Mutating a minibinder against lumazine synthase

The binder covers a patch of bacterial 6,7-dimethyl-8-ribityllumazine synthase where the edge of a beta strand runs beside a helix. The strand offers backbone hydrogen bonds, leucine and valine side chains form a greasy strip next to it, and charged residues line the rim.

Target sequence: MDASGKRFAVVVSRWNELVTKELLAGALDELRRFGDPEVEVVHVPGTWEIPIVVRKLVTRDNRPDAVLALGCILQGQTPHAKLLGSDVGAALMSLQVEHGVPIAWGVLTPDTQDQALDRSGLKYGNKGREAAQAAIELASVLERL

Starting binder sequence: SRHDELRRLFLEIRQIARDAPLPEVVVEYKPKEMSVRVRYLPLPDDPERAAEVEAKLAAVQRRVAALR

Structure prediction before any mutation:
């Protein structure tokens, strides 16, 4: 599995920045470990804004080999956090299938900030790192087909 | 090494964007070209804050250029 020579884009939400900064750090560290590829990092206000930015990235002439979508939606911050996550996930899945560009999911929808931090590098791994690994693997699979 | 310094400058740009939260920041990292570039729109509404952010980013860009 090798990321060198490929181009990656990372779209990361600013909402819940304490968590999302760690997701971004984990993703970038994983990309570096597998080849230190070209990376374009795009910061957006919140998770709702991720799909429209991803659409722009995958429809332009110089599109990436894969995209990472990083965000955090805490249940207590919105009464419909799971529905928001589902709507964003469905939009990203549609874009991935329509344009043939891997879009790795790194969005947390935990109940509390402590649970989010545990999954962003403290106790239970880092969801951003996992998203980067999935993006690298899928870009490699598609290249061979 | 020059690549280590480039990596540090990439991380520094990320910290500038975090400390002066901008609505939209795009950072391009191209290590084979010895390049880090930043774009952002819009700037902070406060003109003095906007000028500070531009000055910090310009300083990092000059350090990136000096690696060549």
């Amino acid at each position: 599995m090798d990321a060198s020579g490929k181009r990656f884009a990372v779209v990361v939400s600013r909402w819940n920045e304490l968590v999302t900064k760690e997701l971004l750090a984990g993703a970038l560290d994983e990309l570096r470990r597998f080849g230190d590829p070209e990376v374009e990092v795009v910061h957006v206000p919140g998770t709702w804004e991720i799909p429209i930015v991803v659409r722009k990235l995958v429809t332009r002439d110089n599109r990436p080999d894969a995209v990472l979508a990083l965000g955090c939606i805490l249940q207590g911050q919105t009464p419909h956090a799971k529905l928001l996550g589902s709507d964003v996930g469905a939009a990203l899945m549609s874009l991935q299938v329509e344009h043939g560009v891997p879009i790795a999911w790194g969005v947390l929808t935990p109940d509390t900030q402590d649970q989010a931090l545990d999954r962003s590098g403290l106790k239970y791994g880092n969801k951003g790192r996992e998203a980067a690994q999935a993006a690298i693997e899928l870009a490699s699979v598609l290249e061979r087909l | 090494s020059r690549h280590d310094e480039l990596r540090r400058l990439f991380l520094e740009i990320r910290q500038i964007a975090r400390d002066a939260p901008l609505p939209e920041v795009v950072v391009e990292y191209k290590p084979k070209e010895m390049s880090v570039r930043v774009r952002y729109l819009p700037l902070p509404d406060d003109p003095e804050r906007a000028a500070e952010v531009e000055a910090k980013l310009a300083a990092v860009q000059r350090r990136v250029a000096a690696l060549r």

The 68-residue binder lays its first helix across this patch and pairs its first strand with the target's. All structures and changes in binding described here are computed predictions, not measurements. Each mutant is made from, and compared with, the working design, meaning the best one so far.

1. Arg7Asp reverses the charge of a binder helix residue that rests against the target's similarly positive Arg32. The change is expected to hurt. No reliable pose emerges, so the cause is unclear, but offering an opposite charge is apparently not enough.

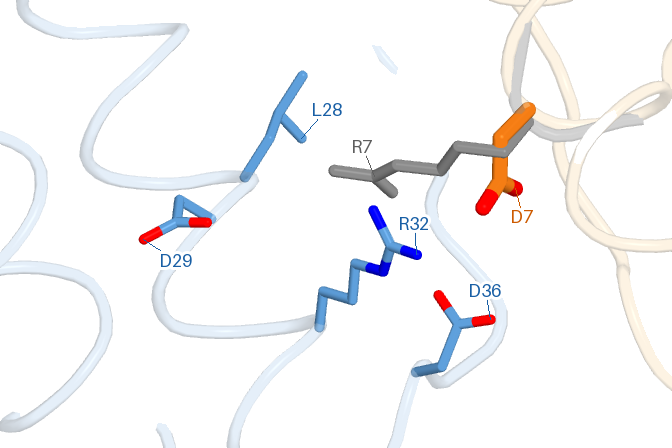
Arg7Asp overlaid on the earlier pose, with the old side chain gray, the new one orange, and target Leu28, Asp29, Arg32 and Asp36 blue. The close-ups each come from a single predicted structure, whose polar contacts are dashed; the text counts only contacts that most of the models share.

2. Val25Gln alters a binder strand residue whose backbone pairs with target His43. Predicted binding stays about the same, and valine remains. Glutamine keeps the pairing, which needs no side-chain atoms.

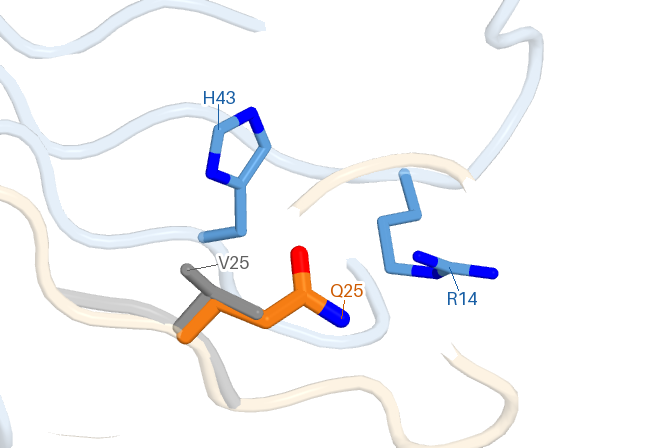
Val25Gln beside target Arg14 and His43.

3. Arg14Val replaces a binder helix residue that only grazes target Leu24 and Leu28. This is expected to help greatly, and it enters the working design. Valine itself makes little contact, but binder Ala17 and Arg18 gain hydrogen bonds to the target loop at Ser13 and Arg14. Removing a long, charged side chain from a greasy spot may let the helix settle.

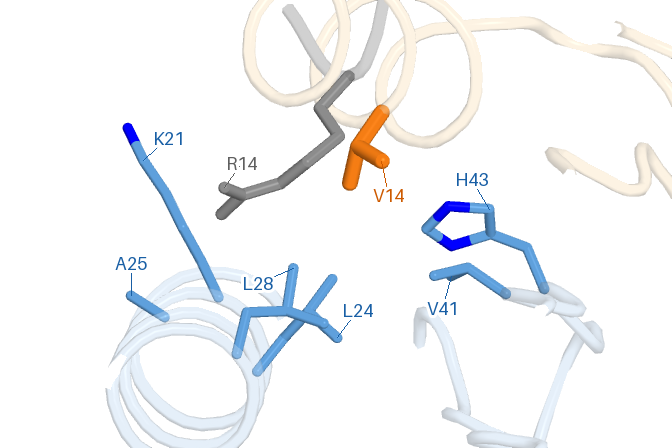
Arg14Val among target Leu24, Leu28, Val41 and His43.

4. Arg18Gln+Pro31Gly changes the binder's helix and a loop. The arginine hydrogen-bonds to target Ser13, Arg14 and Thr20 and leans on His43, while the proline sits against target Asp36, Pro37 and Glu38. The pair is expected to hurt badly. The mutant cannot be placed with confidence; lost arginine reach, a looser loop or both could be responsible.

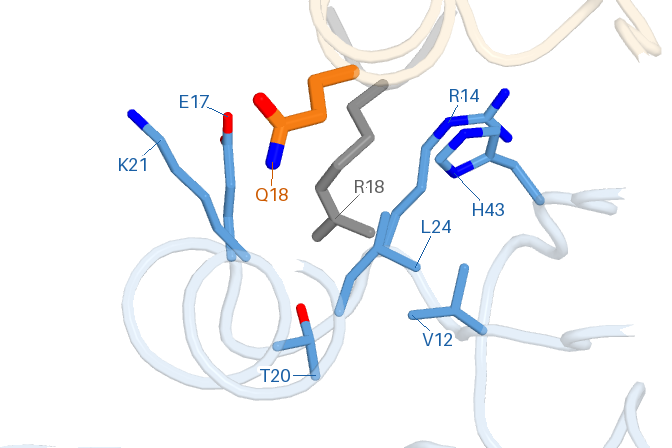
Arg18Gln overlaid on the earlier pose, near target Arg14, Thr20 and His43.

5. Arg18Ser+Val27Glu shortens the same arginine and puts a charge on a binder strand residue paired with target Val41. Together they are expected to hurt. Ser18 now touches target Lys21, and Glu27 keeps the pairing while adding a hydrogen bond to target His43. These contacts may not repay the loss of arginine's network, though the glutamate could carry its own cost.

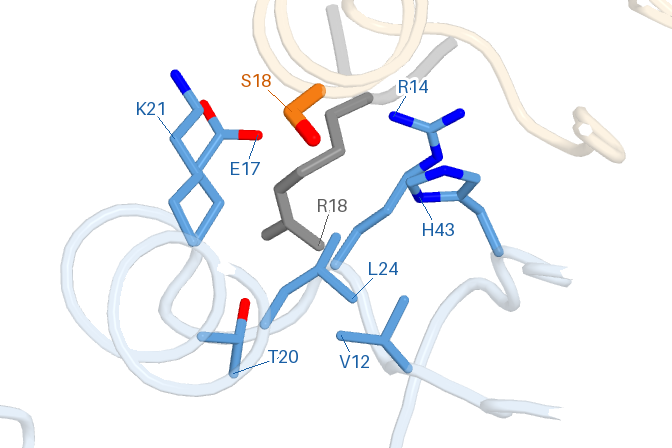
Arg18Ser with target Arg14, Thr20, Lys21 and His43.

6. Arg7Phe swaps out a binder arginine that, in the working design, bonds to the backbone of target Leu28, forms a salt bridge with Asp36 and lies against Arg32. The swap is expected to help and is kept. Phenylalanine rests on target Leu28 and Arg32, probably supplying nonpolar packing without the charge repulsion.

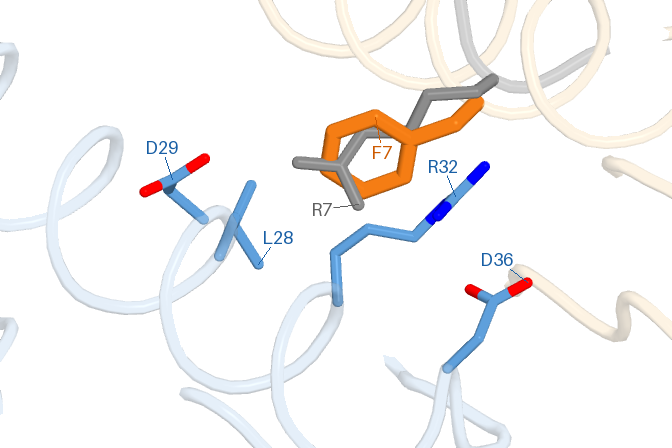
Arg7Phe beside target Leu28, Arg32 and Asp36.

7. Tyr29Trp enlarges a binder strand residue that hydrogen-bonds to target Asp36, pairs with Val39 and presses against both. It is expected to hurt severely. Tryptophan retains those contacts, so they do little to explain the drop. Binder Phe10 does lose touch with target Val39, hinting that the bigger ring disturbs nearby packing.

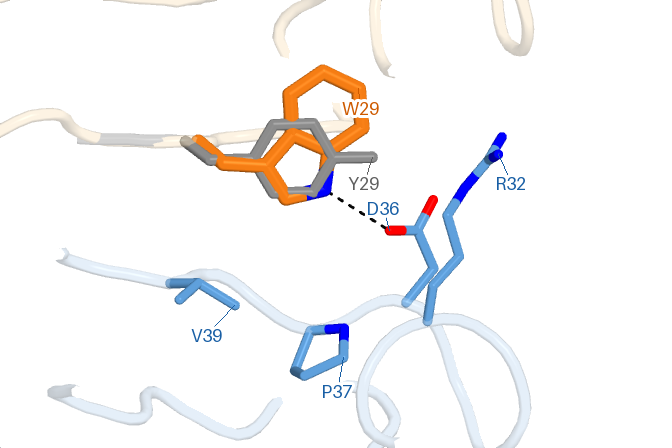
Tyr29Trp with target Arg32, Asp36, Pro37 and Val39.

8. Glu28Thr removes a negative charge on the binder strand close to target Glu40. Little change in binding is predicted, so the working design stands. Threonine contacts target Glu38 and Glu40, but binder Phe10 and Pro31 each lose some packing, perhaps cancelling the relief from repulsion.

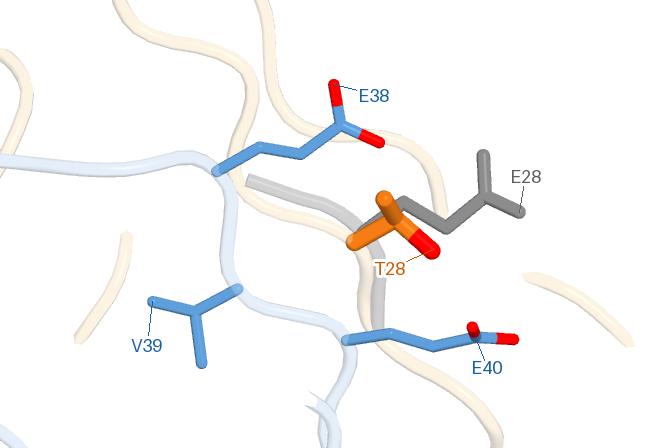
Glu28Thr opposite target Glu38, Val39 and Glu40.

9. Val25Ala trims the binder residue paired with target His43. The smaller side chain is expected to help, and it is carried forward. In this model alanine loses the pairing and merely brushes target Val41, leaving the gain unexplained by contacts.

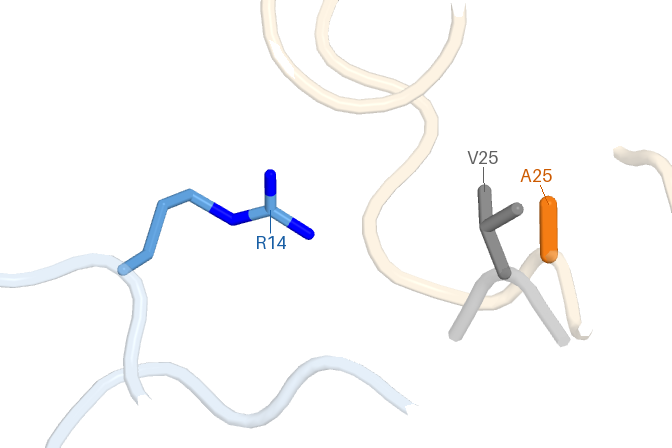
Val25Ala near target Arg14.

10. Pro31Asp puts an acid where the binder loop meets target Asp36, Pro37 and Glu38. This is expected to hurt a great deal. There is no trustworthy pose, but a negative charge would plausibly be repelled by the two target acids, and proline's rigidity is gone as well.

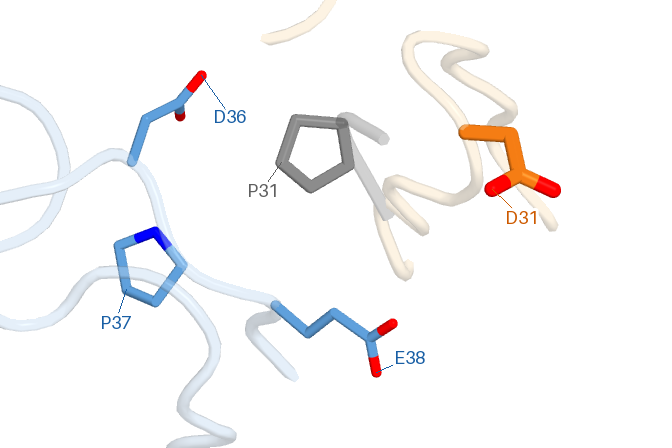
Pro31Asp overlaid on the earlier pose, by target Asp36, Pro37 and Glu38.

11. Gln15Lys+Pro31Tyr replaces that proline along with a binder helix residue that has no consistent target contact. The combination is expected to hurt sharply. Lysine finds no steady partner either, and tyrosine only skims the target loop. Loss of proline's close fit seems the likelier cause, although the two mutations are not tested separately.

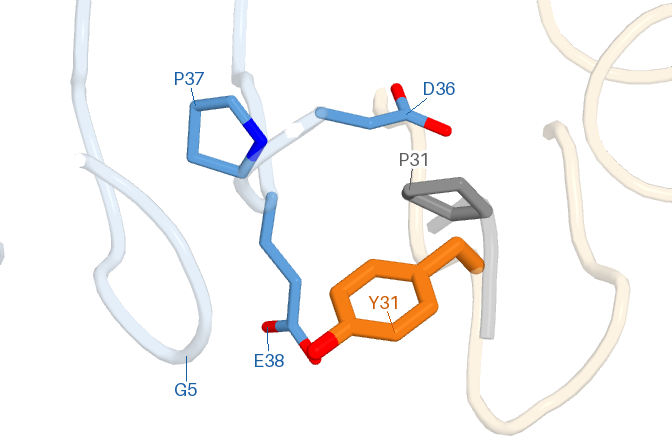
Pro31Tyr with target Gly5, Asp36, Pro37 and Glu38.

12. Phe7Ile+Glu33Leu exchanges the binder ring lying on target Leu28 and Arg32, and removes a loop charge near target Glu38. These mutations are expected to hurt considerably. Isoleucine reaches Arg32 but not Leu28, and the new leucine makes no lasting contact. Reduced coverage of the target helix may matter, but either mutation could contribute.

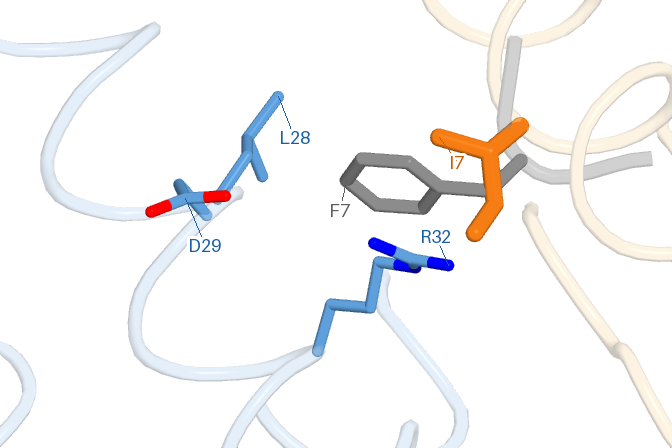
Phe7Ile beside target Leu28, Asp29 and Arg32.

13. Phe10Met changes a binder helix residue that spans target Leu28, Val39 and Val41. The predicted effect is roughly neutral, and phenylalanine stays. Methionine holds only the Leu28 contact, suggesting that a flexible nonpolar side chain can serve here too.

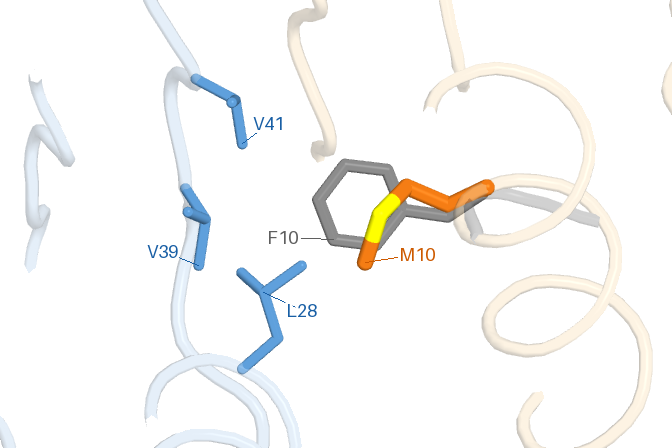
Phe10Met facing target Leu28, Val39 and Val41.

14. Glu28His+Tyr29Thr alters neighbors on the binder strand, the first near target Glu40 and the second bonded to target Asp36 and Val39. The double mutation is expected to hurt heavily, and it yields no dependable pose. Threonine is probably too short to stand in for tyrosine, though histidine's share is unknown.

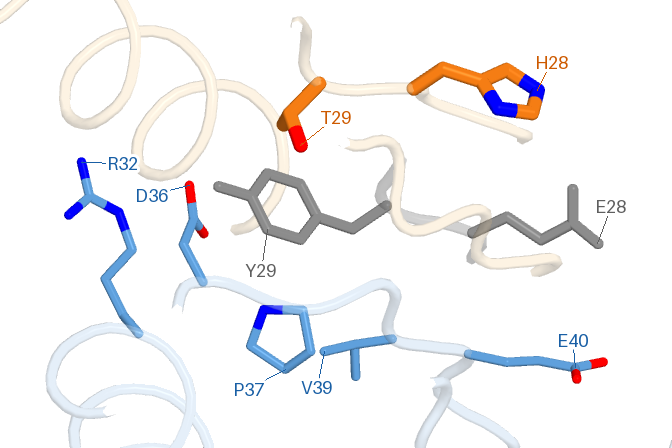
Glu28His+Tyr29Thr overlaid on the earlier pose, with target Asp36, Val39 and Glu40.

15. Glu24Gly+Glu28Thr removes two acids from the binder strand, the first without a stable target contact and the second near target Glu40. This is expected to help, and both join the working design. Gly24 pairs its backbone with target His43, while Thr28 makes only light contact. Binder Ala20 and Leu22 gain backbone hydrogen bonds to target Arg14, and binder Arg18 bonds to target Ser13. Glycine may let the strand and preceding loop fit more closely. Glu28Thr alone is neutral in an earlier design, which supports that reading without ruling out a joint effect.

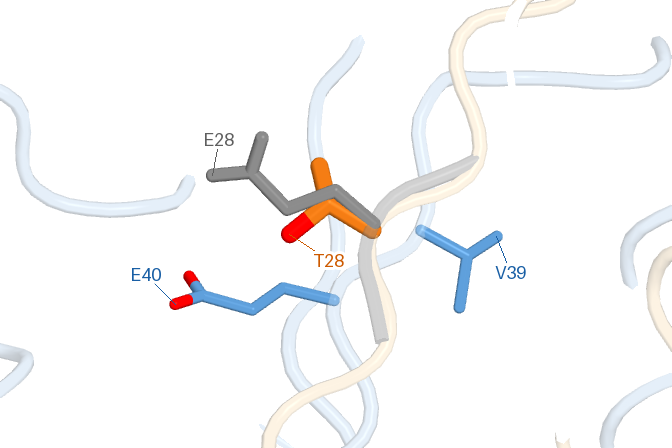
Glu28Thr next to target Val39 and Glu40.

16. Ala25Trp adds bulk at a binder position whose backbone now bonds to target His43 again. It is expected to hurt. Tryptophan sits loosely by target Val41, Val42 and His43, and the backbone bonds from binder positions 22, 24 and 25 disappear. The large ring probably pries this stretch away.

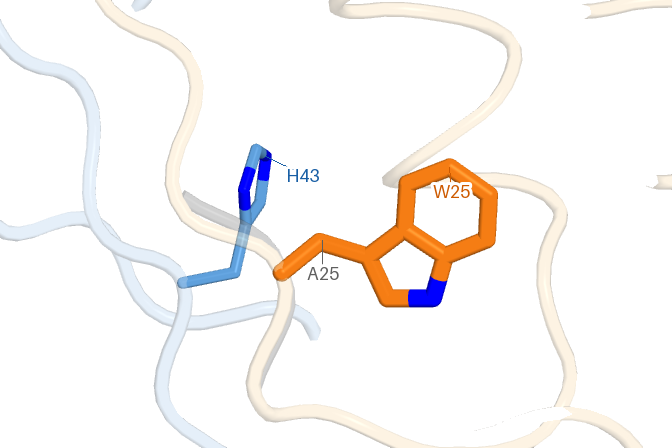
Ala25Trp beside target His43.

17. His3Ala+Pro21Gly changes a binder helix residue whose backbone bonds to target Arg32, plus a loop proline in faint contact with target Arg14. The pair is expected to hurt. Both replacements only brush those partners, and binder Arg18, Ala20 and Pro23 lose contacts with target Ser13 or Arg14. A floppier loop could explain this, but the histidine may matter too.

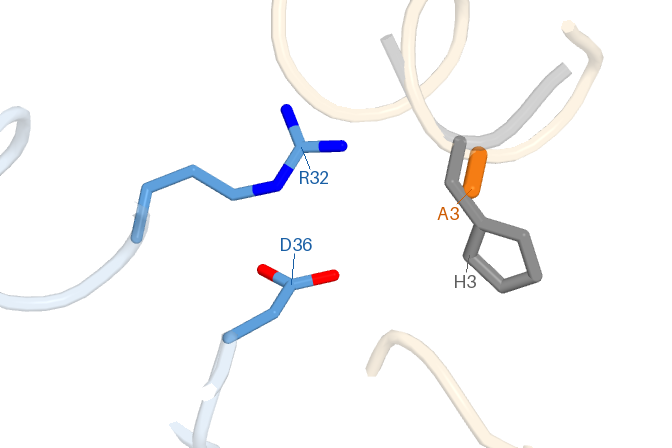
His3Ala near target Arg32 and Asp36.

The best design overall is mutant 15, which carries Arg7Phe+Arg14Val+Glu24Gly+Val25Ala+Glu28Thr. Its interface is modelled with confidence, and it is predicted to bind far better than the start.

Final binder sequence: SRHDELFRLFLEIVQIARDAPLPGAVVTYKPKEMSVRVRYLPLPDDPERAAEVEAKLAAVQRRVAALR

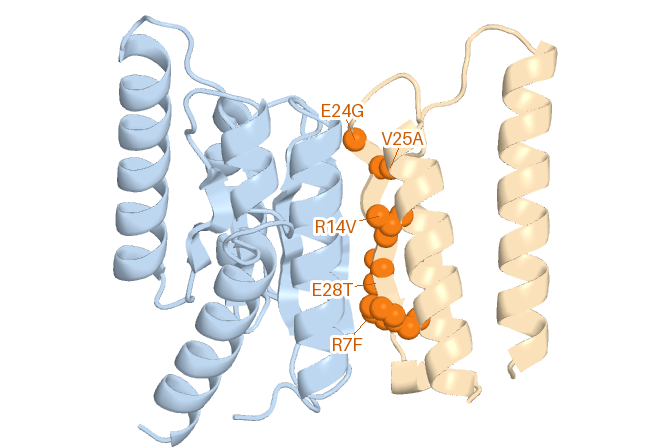
The final complex, with the target pale blue, the binder pale orange and side chains that differ from the start as orange spheres.

On this target, the predictions favor a binder strand whose backbone pairs with target Val39, Val41 and His43 through binder positions 29, 27, 25 and 24. Small residues suit the His43 end, as with binder Gly24 and Ala25. At the other end, binder Tyr29 and Pro31 fit the target loop around Asp36, and every mutant that replaces either is predicted to bind far worse.

Along the binder helix, the models favor phenylalanine at 7 against target Leu28 and Arg32, phenylalanine or methionine at 10, and a compact valine at 14. They also favor keeping binder Arg18, which reaches target Ser13 and Thr20, and the following loop, whose backbone holds target Arg14. They argue against charge at binder positions 7 and 31, arginine at 14, and tryptophan at 25 or 29.